Client: The target is a sulfur carrier protein from Actinomycetota, and the binder is an antibody Fv. The structures and binding effects discussed here are all computed; plausible as they may be, none has been measured.
Target sequence: MLEVVLNGEVVTIEAPTSISKLVDELKAPTNGVAVAVNREIVPRSKWDTFFLSDQDAIEVVTIFQGG
Starting Fv, the first reference, each chain numbered sequentially from its first residue: VH: QVQLVQSGAEVKKPGSSVKVSCKASGGSGDNYLIGWVRQAPGQGLEWVGSVIRISGLTNYARKFQGRVTITADKSSNIAYMELTSLRFEDTAVYYCARINVPFFSFEPTTPEIGEEVWGQGTTVTVSS VL: QSALTQPPSASGSPGQSVTISCTGTYNDIEISDYMSWYQQHAGKVPKLMIFEVSKRPSGVPDRFSGSKSGNTASLTVSGLQAEDEADYYCSSLVVSLLQLVFGGGTKLTVL

Co-folded model of the target and the binder:
Amino acid sequence: MLEVVLNGEVVTIEAPTSISKLVDELKAPTNGVAVAVNREIVPRSKWDTFFLSDQDAIEVVTIFQGG
Amino acid sequence: QVQLVQSGAEVKKPGSSVKVSCKASGGSGDNYLIGWVRQAPGQGLEWVGSVIRISGLTNYARKFQGRVTITADKSSNIAYMELTSLRFEDTAVYYCARINVPFFSFEPTTPEIGEEVWGQGTTVTVSS
Amino acid sequence: QSALTQPPSASGSPGQSVTISCTGTYNDIEISDYMSWYQQHAGKVPKLMIFEVSKRPSGVPDRFSGSKSGNTASLTVSGLQAEDEADYYCSSLVVSLLQLVFGGGTKLTVL
Repeated sequence: MLEVVLNGEVVTIEAPTSISKLVDELKAPTNGVAVAVNREIVPRSKWDTFFLSDQDAIEVVTIFQGG
Repeated sequence: QVQLVQSGAEVKKPGSSVKVSCKASGGSGDNYLIGWVRQAPGQGLEWVGSVIRISGLTNYARKFQGRVTITADKSSNIAYMELTSLRFEDTAVYYCARINVPFFSFEPTTPEIGEEVWGQGTTVTVSS
Repeated sequence: QSALTQPPSASGSPGQSVTISCTGTYNDIEISDYMSWYQQHAGKVPKLMIFEVSKRPSGVPDRFSGSKSGNTASLTVSGLQAEDEADYYCSSLVVSLLQLVFGGGTKLTVL
């Protein structure tokens, strides 16, 4: 198990977990979110091979331009 | 209502630097991005870069990489764009715009302010 | 210079419809589900007219509509009015990279 900070909240996730797996567990659309780990955007092409580490700070955001 | 108010016009010499501010008045603690877009006289819109307010995460257009620094002061709700080594072609109106970038979470929330908002623009003139 | 190509000008008579195209040229900055259209009157700030290909912000009349097909996004202005005379820019947002690209702009003239 890993302890990470997801959008400012401490959460526990399985080890190993890739960004792809996290995005799938969040049920986020893969083309509709940006993911940053430790303040760096991780390109979608690297999500399958980027594995999260204990205490990683993860930001997952969407775009909302209007109602 | 959110309004974005930008700092006043600047006249600069080539080789100097300019720092433009963009203050969001009103609004809430929503997570948002301040994007910077410029427009040279008679030309189109050109993205310069952006910053996410809460995280400070920045992203710059390749053309400006190495010359631009975009920051956000979370406590004052002011974003800044600094452009260095100014050239004549940097003469433009510089706009800031706010877009909500809500966190994607297991329990989603609705942003309090949803619409994209633009500042009034800041004219930067680079002249000898 | 833009990865998004727009015709430099378009025109129509009052009451007619005009369609402005926006065509991508590269895979990494292409027509996406996050296409937007901006209207800019001379000397004014840009105004968002369409986002996410076809959605309108509140206050934008439904005679402004957006669509995409293949590698081309389109803005259609129906029931053309004199105040629609402006420059129109498409933009594409690559959400996973938080990168934005604008088209070169189209000057719409109302005859």

Client: The first variant carries two mutations, G to S at heavy-chain position 114 and S to Y at light-chain position 36. How does it compare with the starting reference?

Consultant: It is a much poorer predicted binder, so the reference stays as it was. Heavy-chain G114, in CDR-H3, pairs backbone to backbone with the target's G66; S114 loses that pairing and rests on Q65 instead. Light-chain S36, in CDR-L1, only grazes Q65, and Y36 finds no lasting contact. Heavy-chain N100 also loses its backbone pairing with F64, and F103 its contacts with E59 and V61. The two mutations come together, so the blame can't be divided.

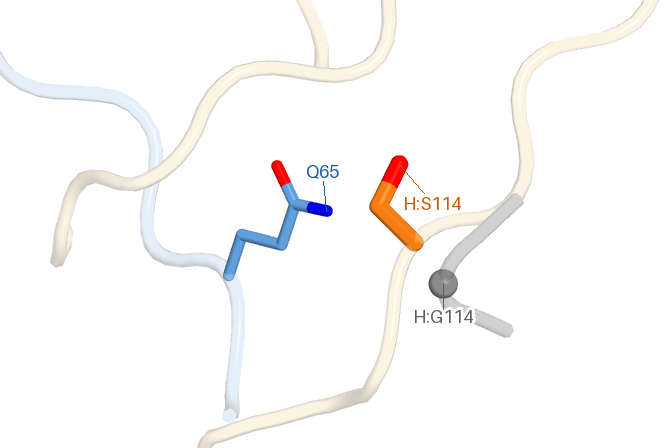
Heavy-chain G114S beside the target's Q65, with the old binder laid onto the new pose: old side chain gray, new one orange, target residues blue. The close-ups each come from a single predicted structure, whose polar contacts are dashed; some don't hold up in repeat predictions, and the text doesn't count them.

Client: On the light chain, what does L to T at position 98 do?

Consultant: The modelled interface deteriorates badly, and the mutation is dropped. L98 sits in CDR-L3 and lies against the target's A34 and I41, a nonpolar patch. The model can't place T98 with any certainty, so its contacts can't be read. A likely reason is that threonine is smaller and more polar than this greasy patch favors.

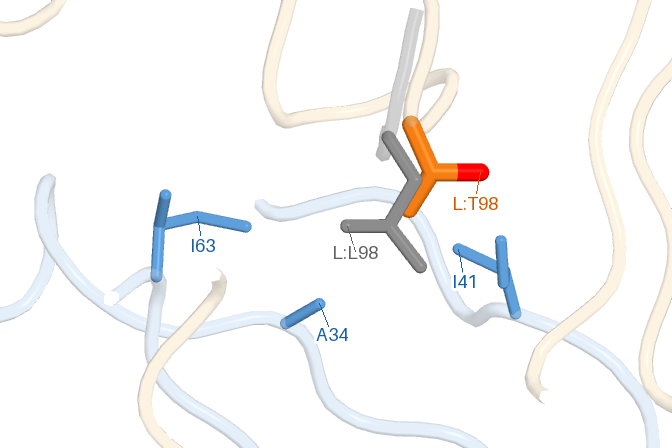
Light-chain L98T near the target's A34, I41 and I63, with the variant laid onto the earlier design's pose.

Client: Back to heavy-chain position 114, this time G to D, alone. What happens?

Consultant: This variant is a better predicted binder and becomes the reference. The contacts don't say why: D114 gives up the backbone pairing with the target's G66 and merely brushes that residue. That pairing is evidently not essential to the prediction.

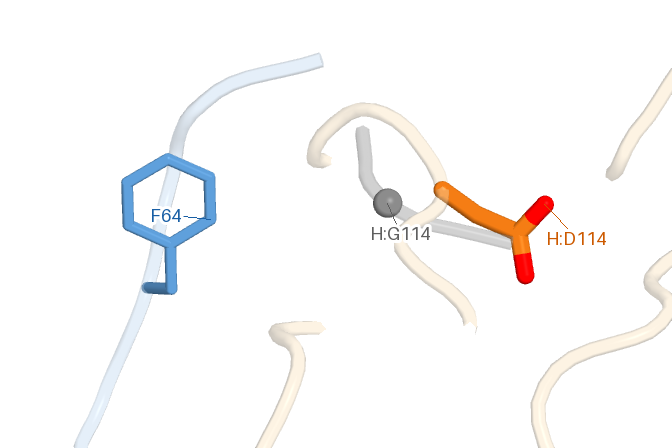
Heavy-chain G114D in CDR-H3, shown with the target's F64.

Client: With D114 in place, the next variant pairs E to P at heavy-chain position 112 with L to M at light-chain position 100. Does the prediction move?

Consultant: Yes, the modelled interface improves, and both mutations are carried forward. In CDR-H3, E112 has no lasting contact, whereas P112 rests against the target's F64, perhaps because a nonpolar side chain suits that aromatic ring. Light-chain position 100, in CDR-L3, makes no lasting contact as either leucine or methionine. Nearby, heavy-chain I99 reaches I63, E115 reaches G66 and E116 pairs through its backbone with Q65, while F104 loses V33. Neither mutation can take the credit alone.

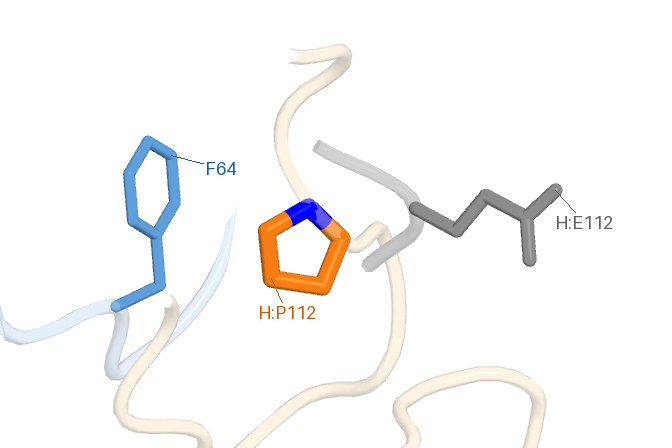
Heavy-chain E112P beside the target's F64.

Client: Now S to P at light-chain position 96. What is the outcome?

Consultant: It is a much poorer predicted binder, and S96 stays. This CDR-L3 serine lightly touches the target's V33, A34, I41, R44 and W47. P96 has no reliable position in the model, so there are no new contacts to compare. Proline is bulkier than serine and can't offer its hydroxyl, which may not suit this crowded spot.

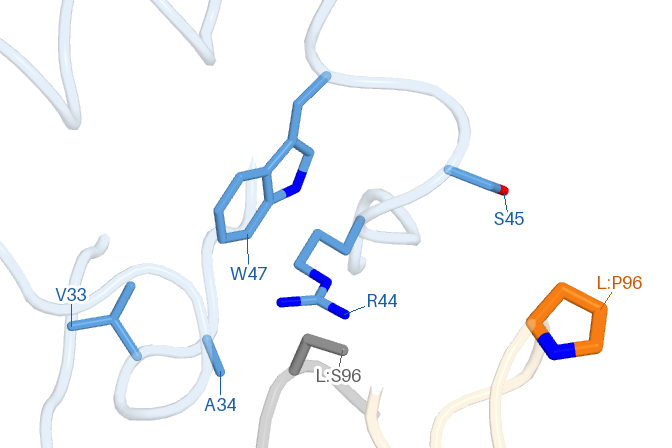
Light-chain S96P near the target's V33, A34, R44, S45 and W47, with the variant laid onto the earlier design's pose.

Client: Proline already sits at heavy-chain position 102. What if it goes from P to I?

Consultant: The modelled interface improves, and I102 joins the reference. Position 102, in CDR-H3, keeps its backbone pairing with the target's T62, and the isoleucine side chain now also lies against T62 and F64. Its branched, nonpolar side chain probably covers these residues better than proline's ring. Other contacts shift too: heavy-chain L33 gains I63, I52 gains V61, and N100's side chain hydrogen-bonds to the backbone of F64. In exchange, I99 loses I63, F103 loses E59 and F104 loses K27.

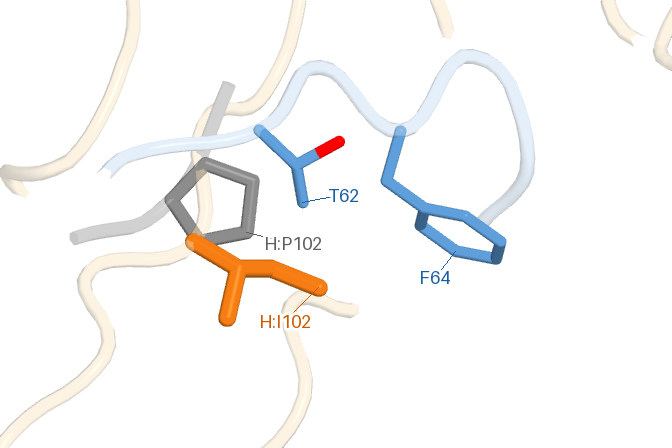
Heavy-chain P102I beside the target's T62 and F64.

Client: Against this reference, what does L to I at light-chain position 98 do?

Consultant: The prediction is essentially unchanged, so L98 is kept. The reference leucine touches the target's A34, I41 and I63; I98 holds the first two and lets go of I63. Isoleucine is as greasy as leucine and about the same size, which probably explains why it is tolerated where threonine is not.

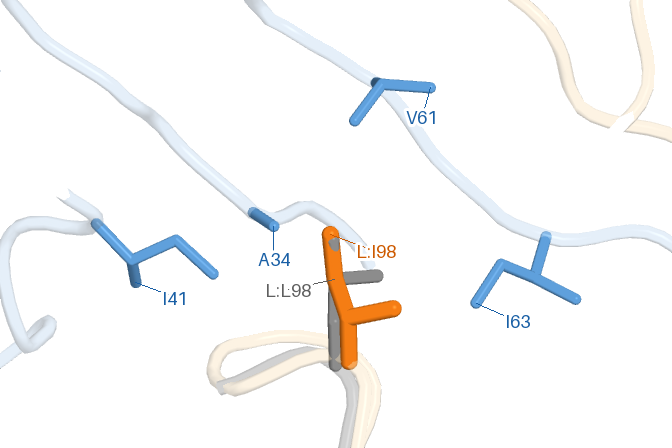
Light-chain L98I among the target's A34, I41, V61 and I63.

Client: On the heavy chain, F to I at position 106?

Consultant: That makes a poorer predicted binder, and F106 remains. This CDR-H3 phenylalanine is surrounded by the target's L6, V11, I13, L22, E25 and L26. I106 merely grazes L26, and neighboring F104 loses L26 as well. New contacts from I99 to I63 and from the backbone of E116 to that of Q65 don't make up for it. Isoleucine is nonpolar too, so the likely shortfall is the size and flat aromatic shape of phenylalanine.

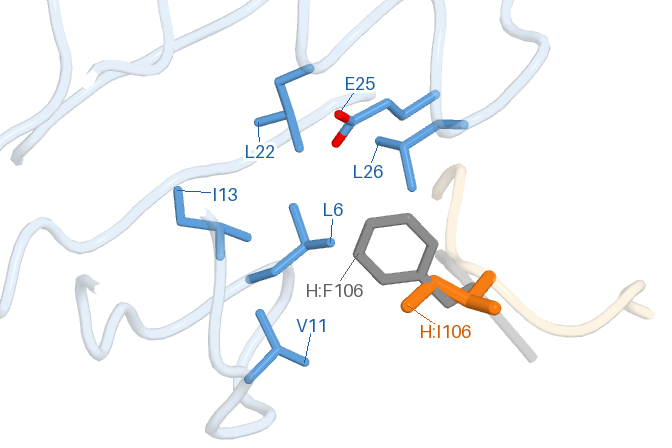
Heavy-chain F106I within the target's L6, V11, I13, L22, E25 and L26.

Client: Light-chain position 95, V to I: does the added bulk matter?

Consultant: Hardly; this variant is on a par with the reference, which keeps V95. The CDR-L3 valine touches the target's G32, V33 and T62, and I95 retains G32 and V33 but not T62. The two side chains are both aliphatic and differ by a single carbon, so a similar prediction is reasonable.

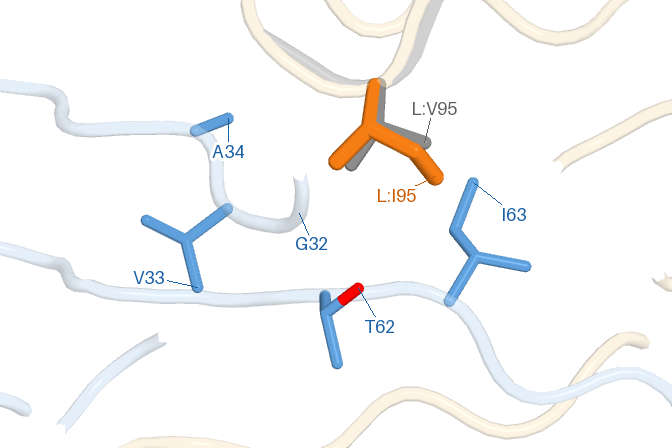
Light-chain V95I near the target's G32, V33, A34, T62 and I63.

Client: Next, a pair: F to V at heavy-chain position 106 and Y to T at light-chain position 34.

Consultant: The modelled interface deteriorates, and neither mutation is kept. V106 only skims the target's V11 and L26, leaving most of the greasy surroundings that F106 fills. In CDR-L1, Y34 rests on G32, while T34 has no lasting contact. Losing bulk at 106 is a plausible cause, since isoleucine there also does worse by itself, but the share due to T34 is unknown.

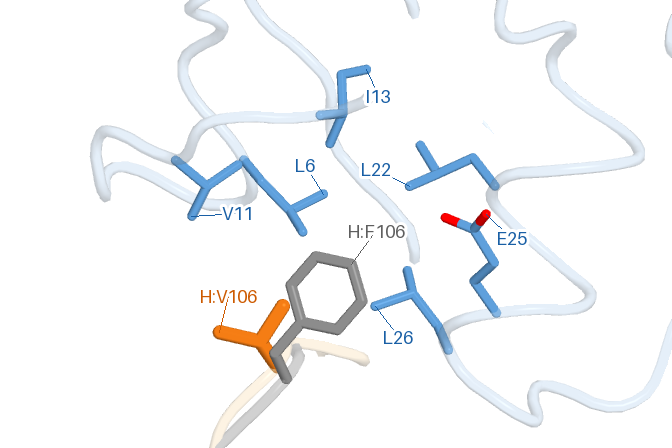
Heavy-chain F106V within the target's L6, V11, I13, L22, E25 and L26.

Client: What about F to Y at heavy-chain position 104?

Consultant: The prediction barely shifts, and F104 stays in the reference. In both versions the backbone at 104 hydrogen-bonds to the target's N7 and pairs with V60, and the side chain lies over A28, P29, V33, V60 and T62. Y104 loses L26, and nearby I102 loses its side-chain contact with T62. Tyrosine keeps the aromatic ring, which probably matters more here than the extra hydroxyl.

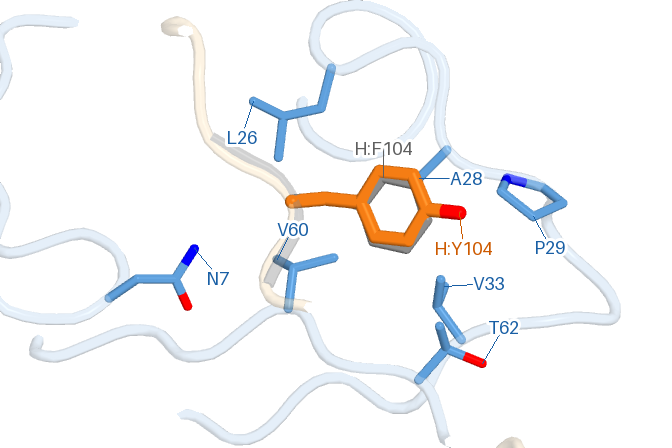
Heavy-chain F104Y among the target's N7, L26, A28, P29, V33, V60 and T62.

Client: Another pair: F to I at heavy-chain position 106 with L to V at light-chain position 98. The result?

Consultant: A poorer predicted binder, so both mutations are set aside. I106 again only touches L26 lightly, and V98 keeps the target's I41 but loses A34 and I63. Heavy-chain I99 gains I63. The F106I mutation is already unfavorable by itself, which may be enough to account for the result; whether V98 adds to the harm isn't resolved.

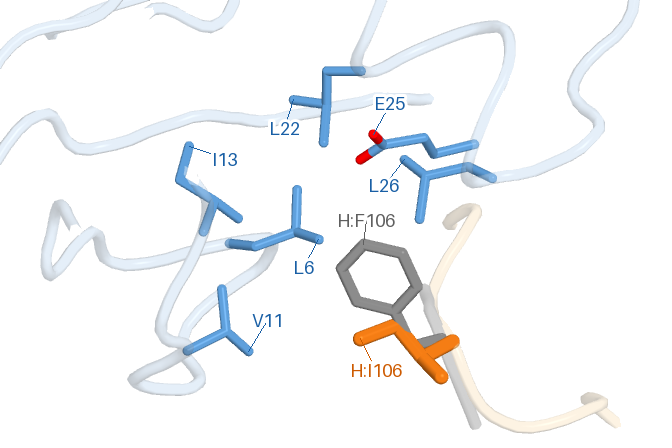
Heavy-chain F106I, from the variant that also carries light-chain L98V, with the target's L6, V11, I13, L22, E25 and L26.

Client: And L to I at light-chain position 93?

Consultant: No real change is predicted, and L93 is retained. Leucine or isoleucine, this CDR-L3 residue lies against the target's I63, as expected for two greasy side chains of equal size. Around it, light-chain Y34 gains I63 and the backbone of heavy-chain E116 pairs with Q65, while heavy-chain L33 and light-chain L98 each lose I63.

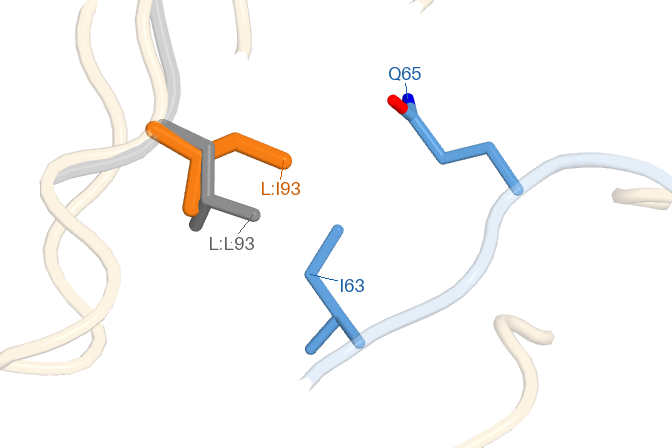
Light-chain L93I with the target's I63 and Q65.

Client: What if heavy-chain position 112 returns from P to E, with M100 left on the light chain?

Consultant: The variant is about level with the reference, which keeps P112. E112 loses the contact with the target's F64, but neighboring I113 picks up F64 and G67, which may compensate. So proline's contact with F64 doesn't by itself explain the earlier gain made together with M100.

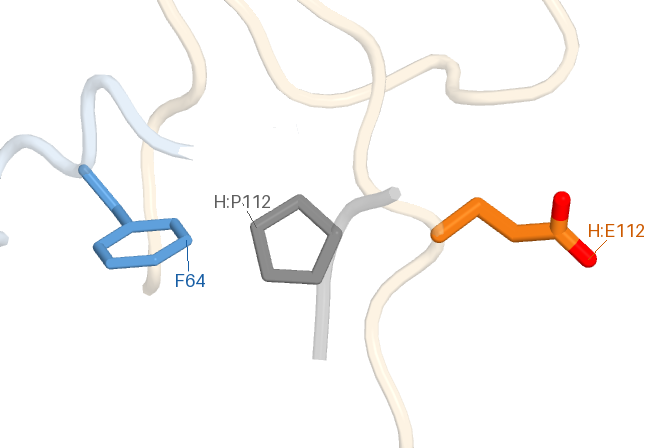
Heavy-chain P112E beside the target's F64.

Client: Heavy-chain position 102 again, now I to V?

Consultant: The modelled interface holds steady, and I102 is kept. V102 preserves the backbone pairing with the target's T62 and the side-chain contact with F64, losing only the side-chain contact with T62. A slightly smaller branched, nonpolar side chain seems to serve almost as well.

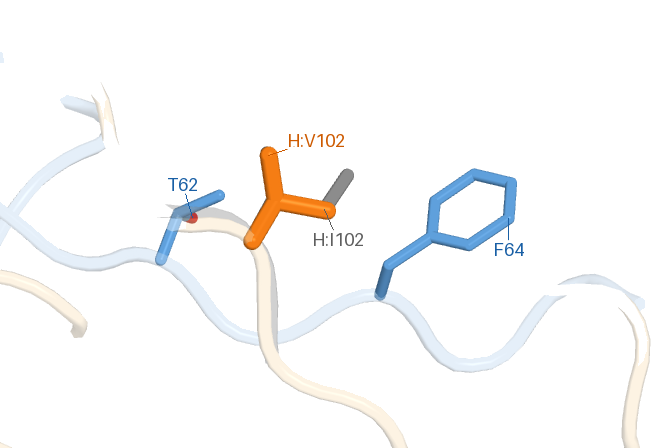
Heavy-chain I102V beside the target's T62 and F64.

Client: In the light-chain framework, F to Y at position 51?

Consultant: It makes no clear difference, so F51 stays. Both residues lie against the target's Q65 and G66. Each brings an aromatic ring of similar size, and the added hydroxyl gains no listed contact.

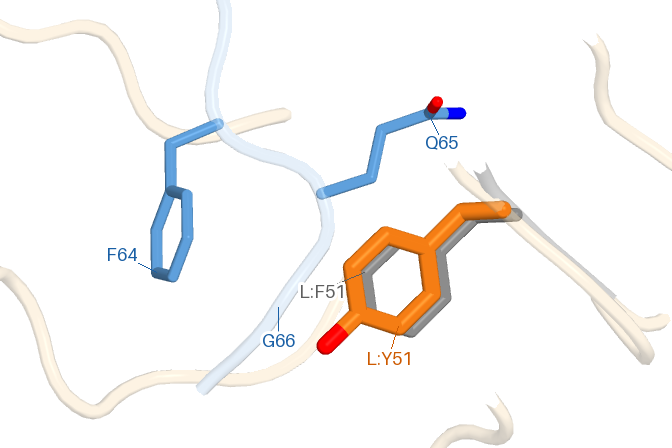
Light-chain F51Y with the target's F64, Q65 and G66.

Client: Heavy-chain position 105 sits between two phenylalanines. What does S to W do there?

Consultant: It gives a poorer predicted binder, and S105 is kept. The serine hydrogen-bonds to the target's N7. W105 gives that up and spreads over L6, N7 and E9, while F104 gains V61. More contact doesn't help here; tryptophan's bulk may be a poor trade for a small, polar side chain.

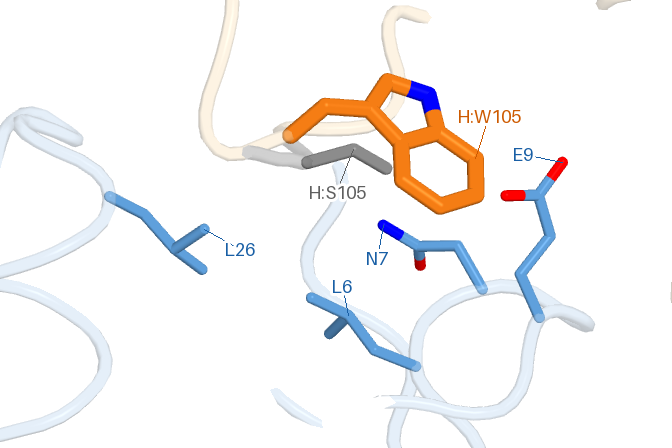
Heavy-chain S105W near the target's L6, N7, E9 and L26.

Client: One more heavy-chain pair: L to I at position 33 and V to F at position 101.

Consultant: The modelled interface deteriorates sharply, and the reference is unchanged. Both residues keep their own contacts, position 33 in CDR-H1 with the target's I63 and position 101 in CDR-H3 with V61. The losses lie elsewhere: L57 no longer touches E59, and N100's side chain drops its hydrogen bonds to the backbones of F64 and G66. Phenylalanine's extra bulk at 101 may disturb its neighbors, but the pair can't be separated.

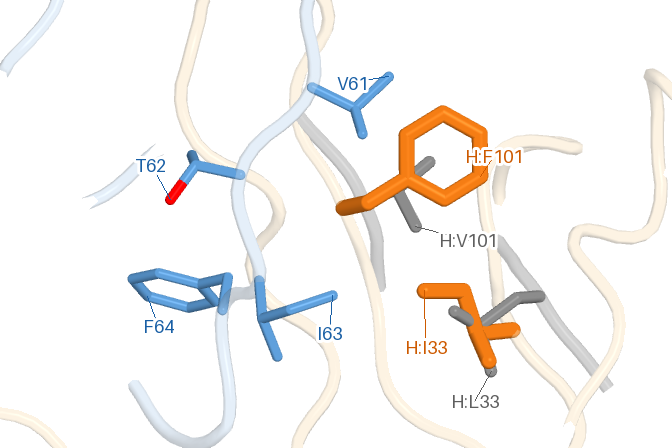
Heavy-chain L33I and V101F with the target's V61, T62, I63 and F64.

Client: Which design is the overall best, then?

Consultant: The reference carrying heavy-chain P102I, E112P and G114D with light-chain L100M. It is a far better predicted binder than the starting Fv.
Final Fv: VH: QVQLVQSGAEVKKPGSSVKVSCKASGGSGDNYLIGWVRQAPGQGLEWVGSVIRISGLTNYARKFQGRVTITADKSSNIAYMELTSLRFEDTAVYYCARINVIFFSFEPTTPPIDEEVWGQGTTVTVSS VL: QSALTQPPSASGSPGQSVTISCTGTYNDIEISDYMSWYQQHAGKVPKLMIFEVSKRPSGVPDRFSGSKSGNTASLTVSGLQAEDEADYYCSSLVVSLLQMVFGGGTKLTVL

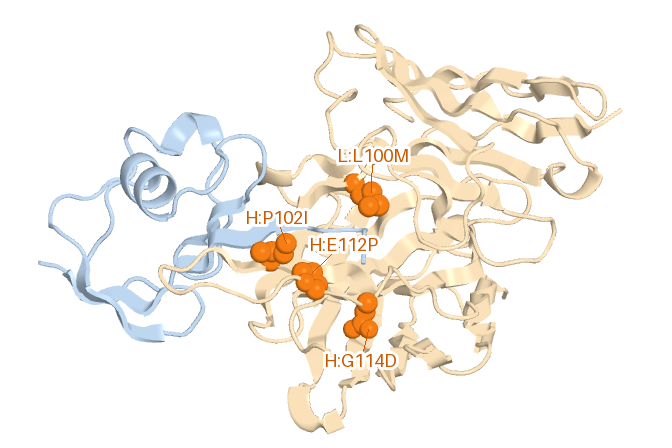
The whole final complex, with the target pale blue, the binder pale orange, and the side chains that differ from the start as orange spheres.

Client: What does this target want from a binder?

Consultant: The predictions favor a greasy CDR-H3 whose backbone pairs with the target's V60, T62 and F64. Heavy-chain position 106 needs phenylalanine to fill the pocket around L6, V11, I13, L22 and L26; isoleucine falls short, and valine does too in a paired test. Position 104 wants an aromatic ring, phenylalanine or tyrosine, and 102 a branched aliphatic, isoleucine or valine, rather than proline. At 105, small, polar serine beside N7 is favored over tryptophan.

On the light chain, 93, 95 and 98 suit aliphatic side chains against G32, V33, A34, I41 and I63. Threonine at 98 and proline at 96 are best avoided. Position 51 accepts either phenylalanine or tyrosine.

Some lessons are less certain. Aspartate at heavy-chain 114 is favored over glycine, though the contacts don't show why. Position 112 takes proline or glutamate about equally, and methionine at light-chain 100 is never tested alone. Serine at heavy-chain 114 with tyrosine at light-chain 36, and isoleucine at heavy-chain 33 with phenylalanine at 101, are pairs to avoid, with the culprit in each unknown.